# Exploring a minibinder against a bacterial peroxiredoxin

A phenylalanine sits on a strand of this bacterial thioredoxin-dependent peroxiredoxin, offering its ring to a binder. A methionine, a tyrosine and several lysines share the site.

The target sequence: MNKLKIGDLAPYFSLLNQHNEQISLQDFQGKKVLVYFYPKALTPGCTTQACQLRDNKTKFDNLNIIILGISPDSPSKLTNFMQKKNLNFILLSDEDHNVAEQFGVWGEKKFMGKTYNGIHRISFLIDETGKIEYIFEKFKTKDHHQVVLDYLNQ

The starting 93-residue minibinder: QLFQFDDDDDDEGVQQLVMLFGRFMAQLQGVELDDDYPYEDARQYAQQQENPQQLLRQLVQFEDYRAEVRRALRLARRLPREQRRVFRQLLQQ

This is the structural model for those sequences.
């Protein structure tokens, strides 16, 4: 995996959202963007994380932060995720995990002595010019929103 | 295999069964799991087990696990008929 560093230009991407609309990172120049990666819609940890962001969306809006959630789910699965959990931010479909690879969050995972390739839960704060401002690697899904907000309010 | 599912068939009940199995296996091996461990980890692990039925027989001997299996089966609407039959037979022990 190629590791991104603070100060690097964020990888370019253009992905379909939960409404089958093409969304590009450059659409949000002039605003900070929180890009977070998660393995699969409607699973327990991913749902907790998304619902906490949903519940705190006003705080992110007040800070002029765009939230982009990226997973390998199809656009139709993301529509279902949004509808079932009443999500209020952008979800992006990275079915071939190409964007996850460019961000360095796709790779080998170990669980109880077995290995497989998958999504590491890592989030990136991208500044108004498209550069990586901060990288969030250590958090619980129930606390991810607050870890980000704590950084933003310091 | 008991935990083989199409990606579109793993509804809430199936997910609970997979996560429950992973938690039980961690207890048997003395591995401490983060409460927040991902479903994908548990799914991949469960699918790599050669004979999960034997392990599930041990699991349902504990009332807490037995109750969780029963609840998950009521939620698992996409669980294939043959796999549902196996879980129901385990609960009848």
């Amino acid at each position: 995996m190629n590791k991104l560093k603070i100060g690097d230009l964020a990888p370019y991407f253009s992905l379909l959202n939960q409404h089958n609309e093409q969304i590009s990172l450059q659409d949000f120049q002039g605003k900070k963007v929180l890009v977070y990666f998660y393995p699969k819609a409607l699973t327990p940890g991913c749902t907790t994380q998304a619902c906490q962001l949903r519940d705190n969306k006003t705080k992110f809006d007040n800070l002029n932060i765009i939230i982009l959630g990226i997973s390998p789910d199809s656009p139709s699965k993301l529509t279902n995720f949004m509808q079932k959990k009443n999500l209020n931010f952008i979800l992006l479909s990275d079915e071939d995990h190409n964007v996850a690879e460019q961000f360095g969050v796709w790779g080998e995972k170990k669980f109880m002595g077995k290995t497989y390739n998958g999504i590491h839960r890592i989030s990136f704060l991208i500044d108004e010019t498209g550069k990586i401002e901060y990288i969030f690697e250590k958090f619980k899904t129930k606390d991810h929103h607050q870890v980000v907000l704590d950084y933003l309010n310091q | 295999q008991l935990f083989q599912f199409d990606d579109d068939d793993d509804d809430e009940g199936v997910q609970q069964l997979v996560m429950l199995f992973g938690r039980f296996m961690a207890q048997l091996q003395g591995v401490e799991l983060d409460d927040d461990y991902p479903y994908e980890d548990a799914r991949q692990y469960a699918q790599q087990q050669e004979n999960p039925q034997q392990l599930l027989r041990q699991l349902v001997q504990f009332e807490d696990y037995r109750a969780e299996v029963r609840r998950a089966l009521r939620l698992a609407r996409r669980l294939p008929r043959e796999q549902r039959r196996v879980f129901r037979q385990l609960l009848q022990q």

Every structure and change in binding here is computed, not measured. Each step makes swaps in the binder and is compared with the parent sequence, the best design up to that point.

## Step 1: Asp8→Ala and Asp10→His

What happens when an early loop gives up two aspartates?

Prediction: The variant ranks about the same, and the parent sequence stays. Salt bridges to target Lys77 and Lys40 disappear, but His10 settles against target Leu42 and binder Asp9 takes over the pairing with Lys40, which may compensate.

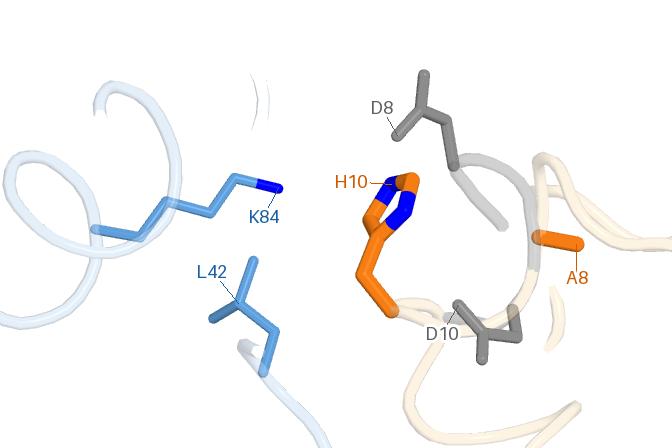
Asp8→Ala and Asp10→His near target Leu42 and Lys84, with the old binder laid onto the new pose, old side chains gray, new ones orange and target residues blue. Throughout, dashed lines are the polar contacts of just the one model drawn; a bond that most other predictions lack is treated as absent in the text.

## Step 2: Asp36→Tyr and Tyr45→Met

What if a loop gains a ring while helix 2 gives one up?

Prediction: The variant ranks far worse. It cannot be placed reliably on the target, so its contacts are unknown. In the parent sequence, Asp36 hydrogen-bonds to target Thr141 and Tyr45 lies against target Phe111, Met112 and Lys114; disturbing either could matter.

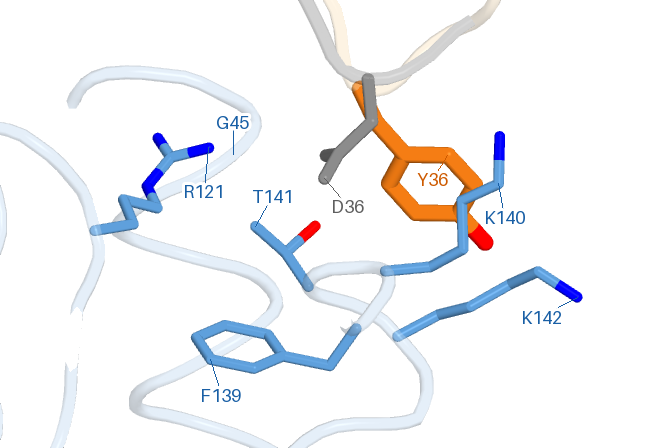
Asp36→Tyr, laid onto the earlier pose, near target Arg121, Lys140 and Thr141.

## Step 3: Asp41→Asn and Gln48→Met

How does helix 2 fare with asparagine and methionine?

Prediction: A large predicted loss follows, with no dependable binding position. Asp41 normally pairs with target Lys109 and hydrogen-bonds to target Tyr116. Neutral asparagine cannot keep that salt bridge, a plausible cause, though Gln48, which rests on target Lys114, changes too.

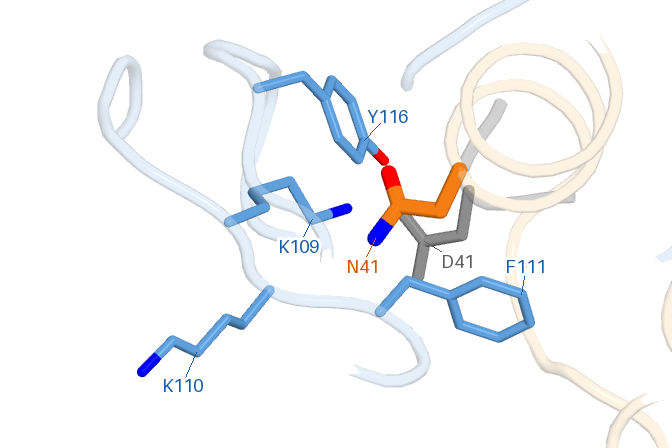
Asp41→Asn, laid onto the earlier pose, near target Lys109, Phe111 and Tyr116.

## Step 4: Gln44→His and Gln89→Arg

What comes of replacing glutamines in helices 2 and 5?

Prediction: The design is predicted to bind far better and becomes the parent sequence. His44 leans on target Tyr116, as glutamine did, and position 89 has no lasting target contact before or after. Histidine's flat ring may suit the tyrosine, but the contacts neither explain the gain nor assign it to one swap.

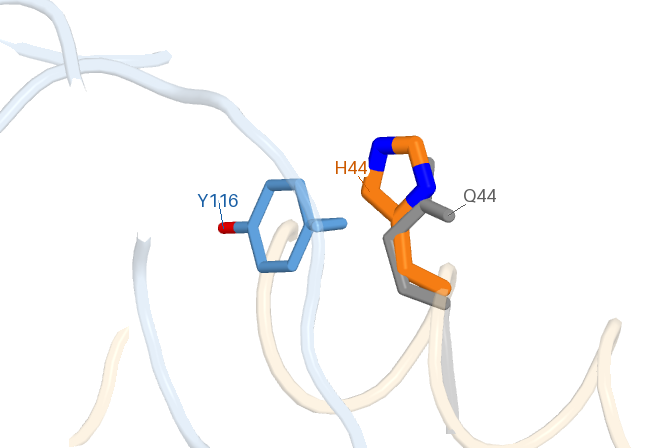
Gln44→His beside target Tyr116.

## Step 5: Gly22→Ala and Pro38→Asp

What do a methyl group in helix 1 and an acid in the loop before helix 2 do?

Prediction: The modelled interaction gets much stronger, and both swaps join the parent sequence. Ala22 reaches target Phe111, where glycine made no stable contact. Pro38 rested against target Arg121, whereas Asp38 forms salt bridges with it and target Lys109. Charge pairing, nonpolar contact and alanine's preference for helices could all contribute.

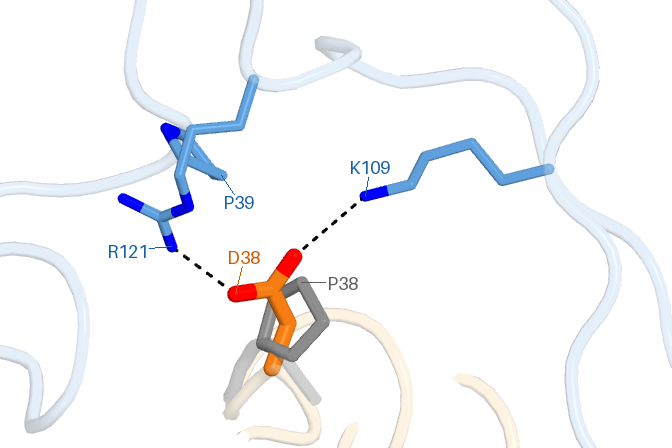
Pro38→Asp with target Pro39, Lys109 and Arg121.

## Step 6: Ala26→Phe and His44→Phe

How does the interface respond to two phenylalanines?

Prediction: The pair is computed to be strongly unfavorable. In helix 1, Phe26 touches target Phe111 as well as Met112, while Phe44 extends from target Tyr116 to Lys114 and Thr115. However, binder Leu33 loses its hold on Phe111 and Met112, suggesting that the added bulk displaces existing packing.

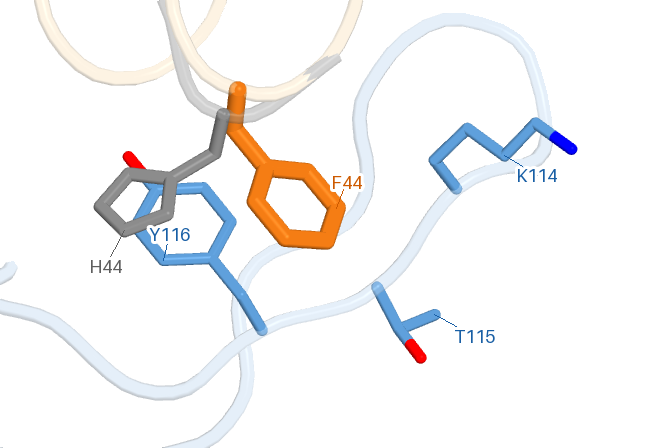
His44→Phe with target Lys114, Thr115 and Tyr116.

## Step 7: Asp9→Leu and Leu90→Pro

What about leucine in the early loop and proline in helix 5?

Prediction: This design ranks worse. Leu9 drops aspartate's contacts with target Lys40 and Lys77, and binder Asp8 loses its bridge to Lys40. Position 90 remains off the interface, but proline could disrupt its helix.

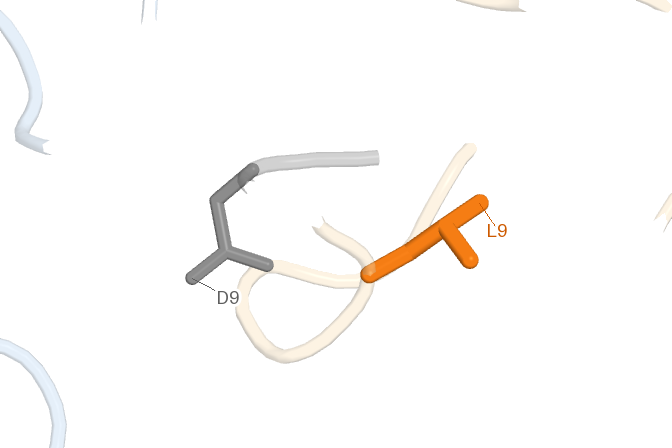
Asp9→Leu, with the old binder laid onto the new pose and no target residue close enough to draw.

## Step 8: Asp8→Leu and Asp36→Asn

Does neutralizing these two loop acids change anything?

Prediction: The variant is predicted to bind worse. Leu8 gives up the salt bridge to target Lys40. Asn36 still touches target Lys140 but loses the hydrogen bonds to target Thr141, which may prefer a carboxylate as their acceptor.

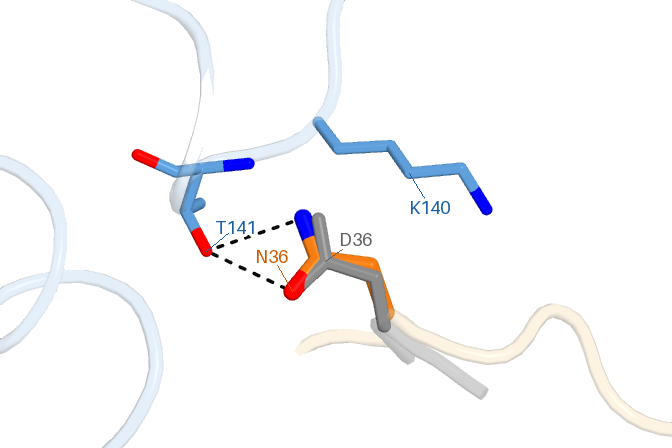
Asp36→Asn beside target Lys140 and Thr141.

## Step 9: Glu40→Gln and Tyr45→Val

What if helix 2 trades an acid for an amide and a ring for a short branch?

Prediction: The modelled interaction gets much weaker. Binder Gln40 stays beside target Lys40 but loses the salt bridge and the contact with target Pro39. Val45 no longer reaches target Met112. Lost charge, lost coverage or both may be responsible.

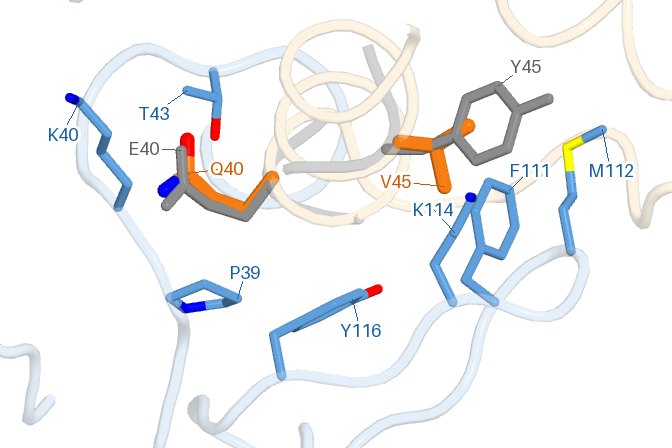
Glu40→Gln and Tyr45→Val near target Pro39, Lys40, Phe111, Met112 and Lys114.

## Step 10: Asp36→Val and Tyr45→Phe

How do less polar side chains fare at these positions?

Prediction: They rank far worse. Val36 loses touch with target Lys140 and Thr141, and salt bridges from binder Asp34 and Glu40 vanish. Phe45 keeps tyrosine's partners, which points toward position 36, although a role for the missing hydroxyl cannot be excluded.

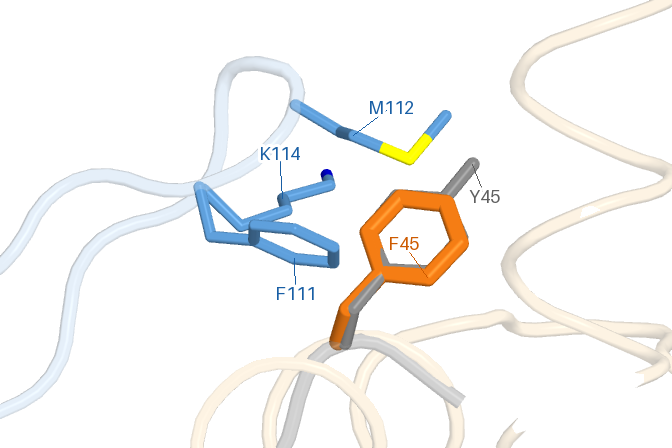
Tyr45→Phe against target Phe111, Met112 and Lys114.

## Step 11: Tyr39→Trp and Asp41→Asn

What happens when asparagine at 41 accompanies a larger ring in helix 2?

Prediction: The result is a large predicted loss, and the binder's placement is uncertain. Both variants carrying Asn41 behave this way, hinting that the bridge to target Lys109 matters. Tryptophan might also fit poorly where Tyr39 meets target Thr43 and Pro44.

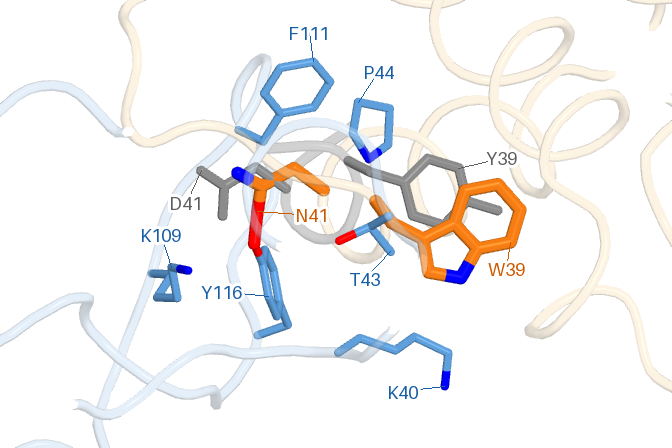
Tyr39→Trp and Asp41→Asn near target Thr43, Pro44, Lys109 and Tyr116.

## Step 12: Asp9→Glu and Tyr45→Glu

What does glutamate do at both positions?

Prediction: Binding is computed to be far weaker. Glu45 keeps tyrosine's neighbors and adds a salt bridge to target Lys114, but Glu9 only grazes target Lys40, and binder Gln48 lets go of target Lys114 and Thr115. A charge against nonpolar Phe111 and Met112 on the target may cost more than the bridge returns.

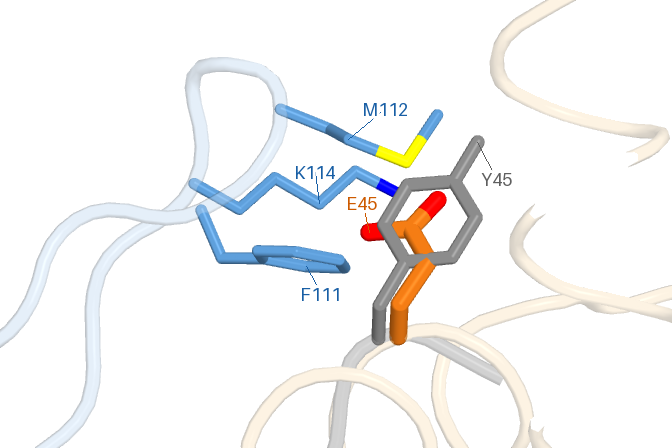
Tyr45→Glu against target Phe111, Met112 and Lys114.

## Step 13: Glu40→Trp and Gln48→Tyr

How does helix 2 take two more aromatic rings?

Prediction: The change is computed to be unfavorable. Trp40 gains contact with target Tyr116 but cannot form the bridge to target Lys40, and Tyr48 loses the hydrogen bond to the backbone of target Thr115. Added surface apparently does not replace these polar links.

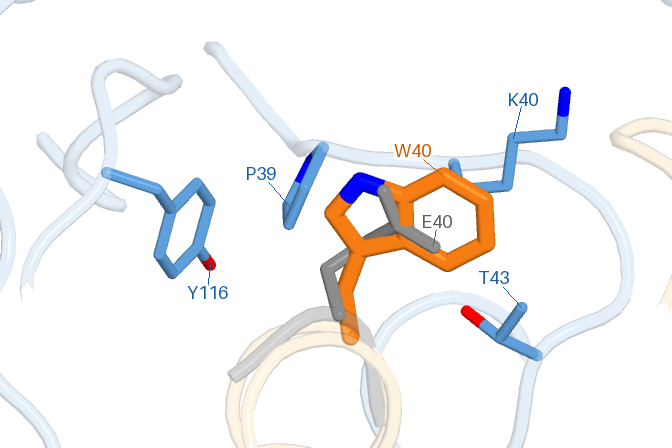
Glu40→Trp near target Pro39, Lys40 and Tyr116.

## Step 14: Asp8→Thr and Glu40→Arg

What if one acid turns neutral and another positive?

Prediction: The variant ranks far worse, with no trustworthy bound arrangement. Both acids pair with target Lys40 in the parent sequence. Neither replacement can do so, and arginine may repel the lysine.

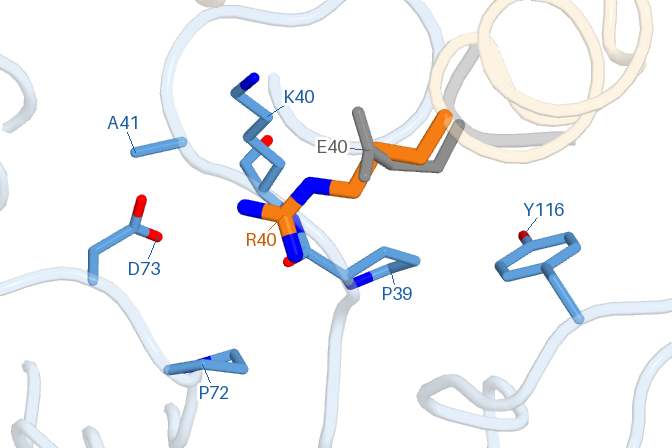
Glu40→Arg, laid onto the earlier pose, near target Pro39, Lys40 and Asp73.

## Step 15: Tyr37→Leu and His44→Thr

What follows when rings in the loop and helix 2 give way to branched side chains?

Prediction: The design is expected to bind worse. Leu37 still meets target Phe111, and Thr44 still meets target Tyr116, so these contacts do not explain the loss. Smaller side chains may cover the target's rings less fully.

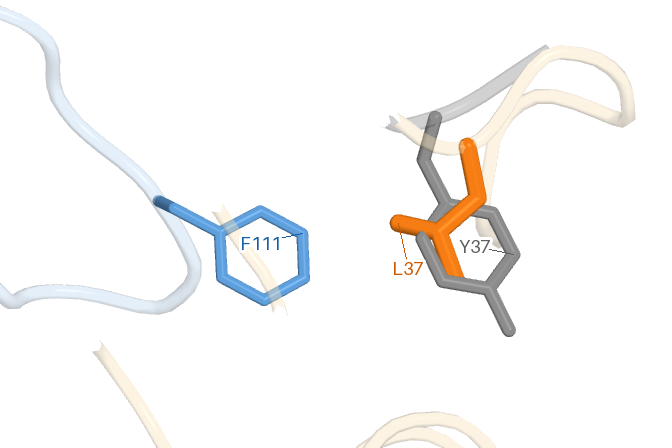
Tyr37→Leu beside target Phe111.

## The final design: Gly22→Ala, Pro38→Asp, Gln44→His and Gln89→Arg

The best design carries the swaps from steps 4 and 5. It ranks far better than the start, and its interface is predicted with confidence.

Its sequence: QLFQFDDDDDDEGVQQLVMLFARFMAQLQGVELDDDYDYEDARHYAQQQENPQQLLRQLVQFEDYRAEVRRALRLARRLPREQRRVFRRLLQQ

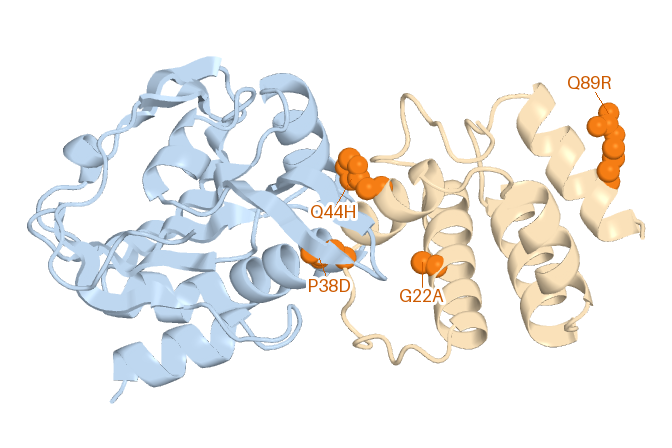
The final complex, with the target pale blue, the binder pale orange and side chains that differ from the start as orange spheres.

## What this target wants from a binder

The predictions favor acids facing the target's positive side chains: binder Asp38 at Lys109 and Arg121, Asp41 at Lys109, and Glu40 at Lys40. They also favor keeping the hydrogen bonds from Asp36 to target Thr141 and from Gln48 to target Thr115. The early loop appears more adaptable, since one acid there can sometimes stand in for another.

Around target Phe111 and Met112, the favored binder combines small Ala22 and Ala26 with Leu33 and the rings of Tyr37 and Tyr45. Binder His44 covers target Tyr116, and binder Tyr39 meets target Thr43 and Pro44.

Because swaps come in pairs, each position's role is an inference. Still, the predictions argue against removing the acids at binder positions 36, 40 and 41, shrinking or charging position 45, and adding bulky rings at the expense of existing contacts.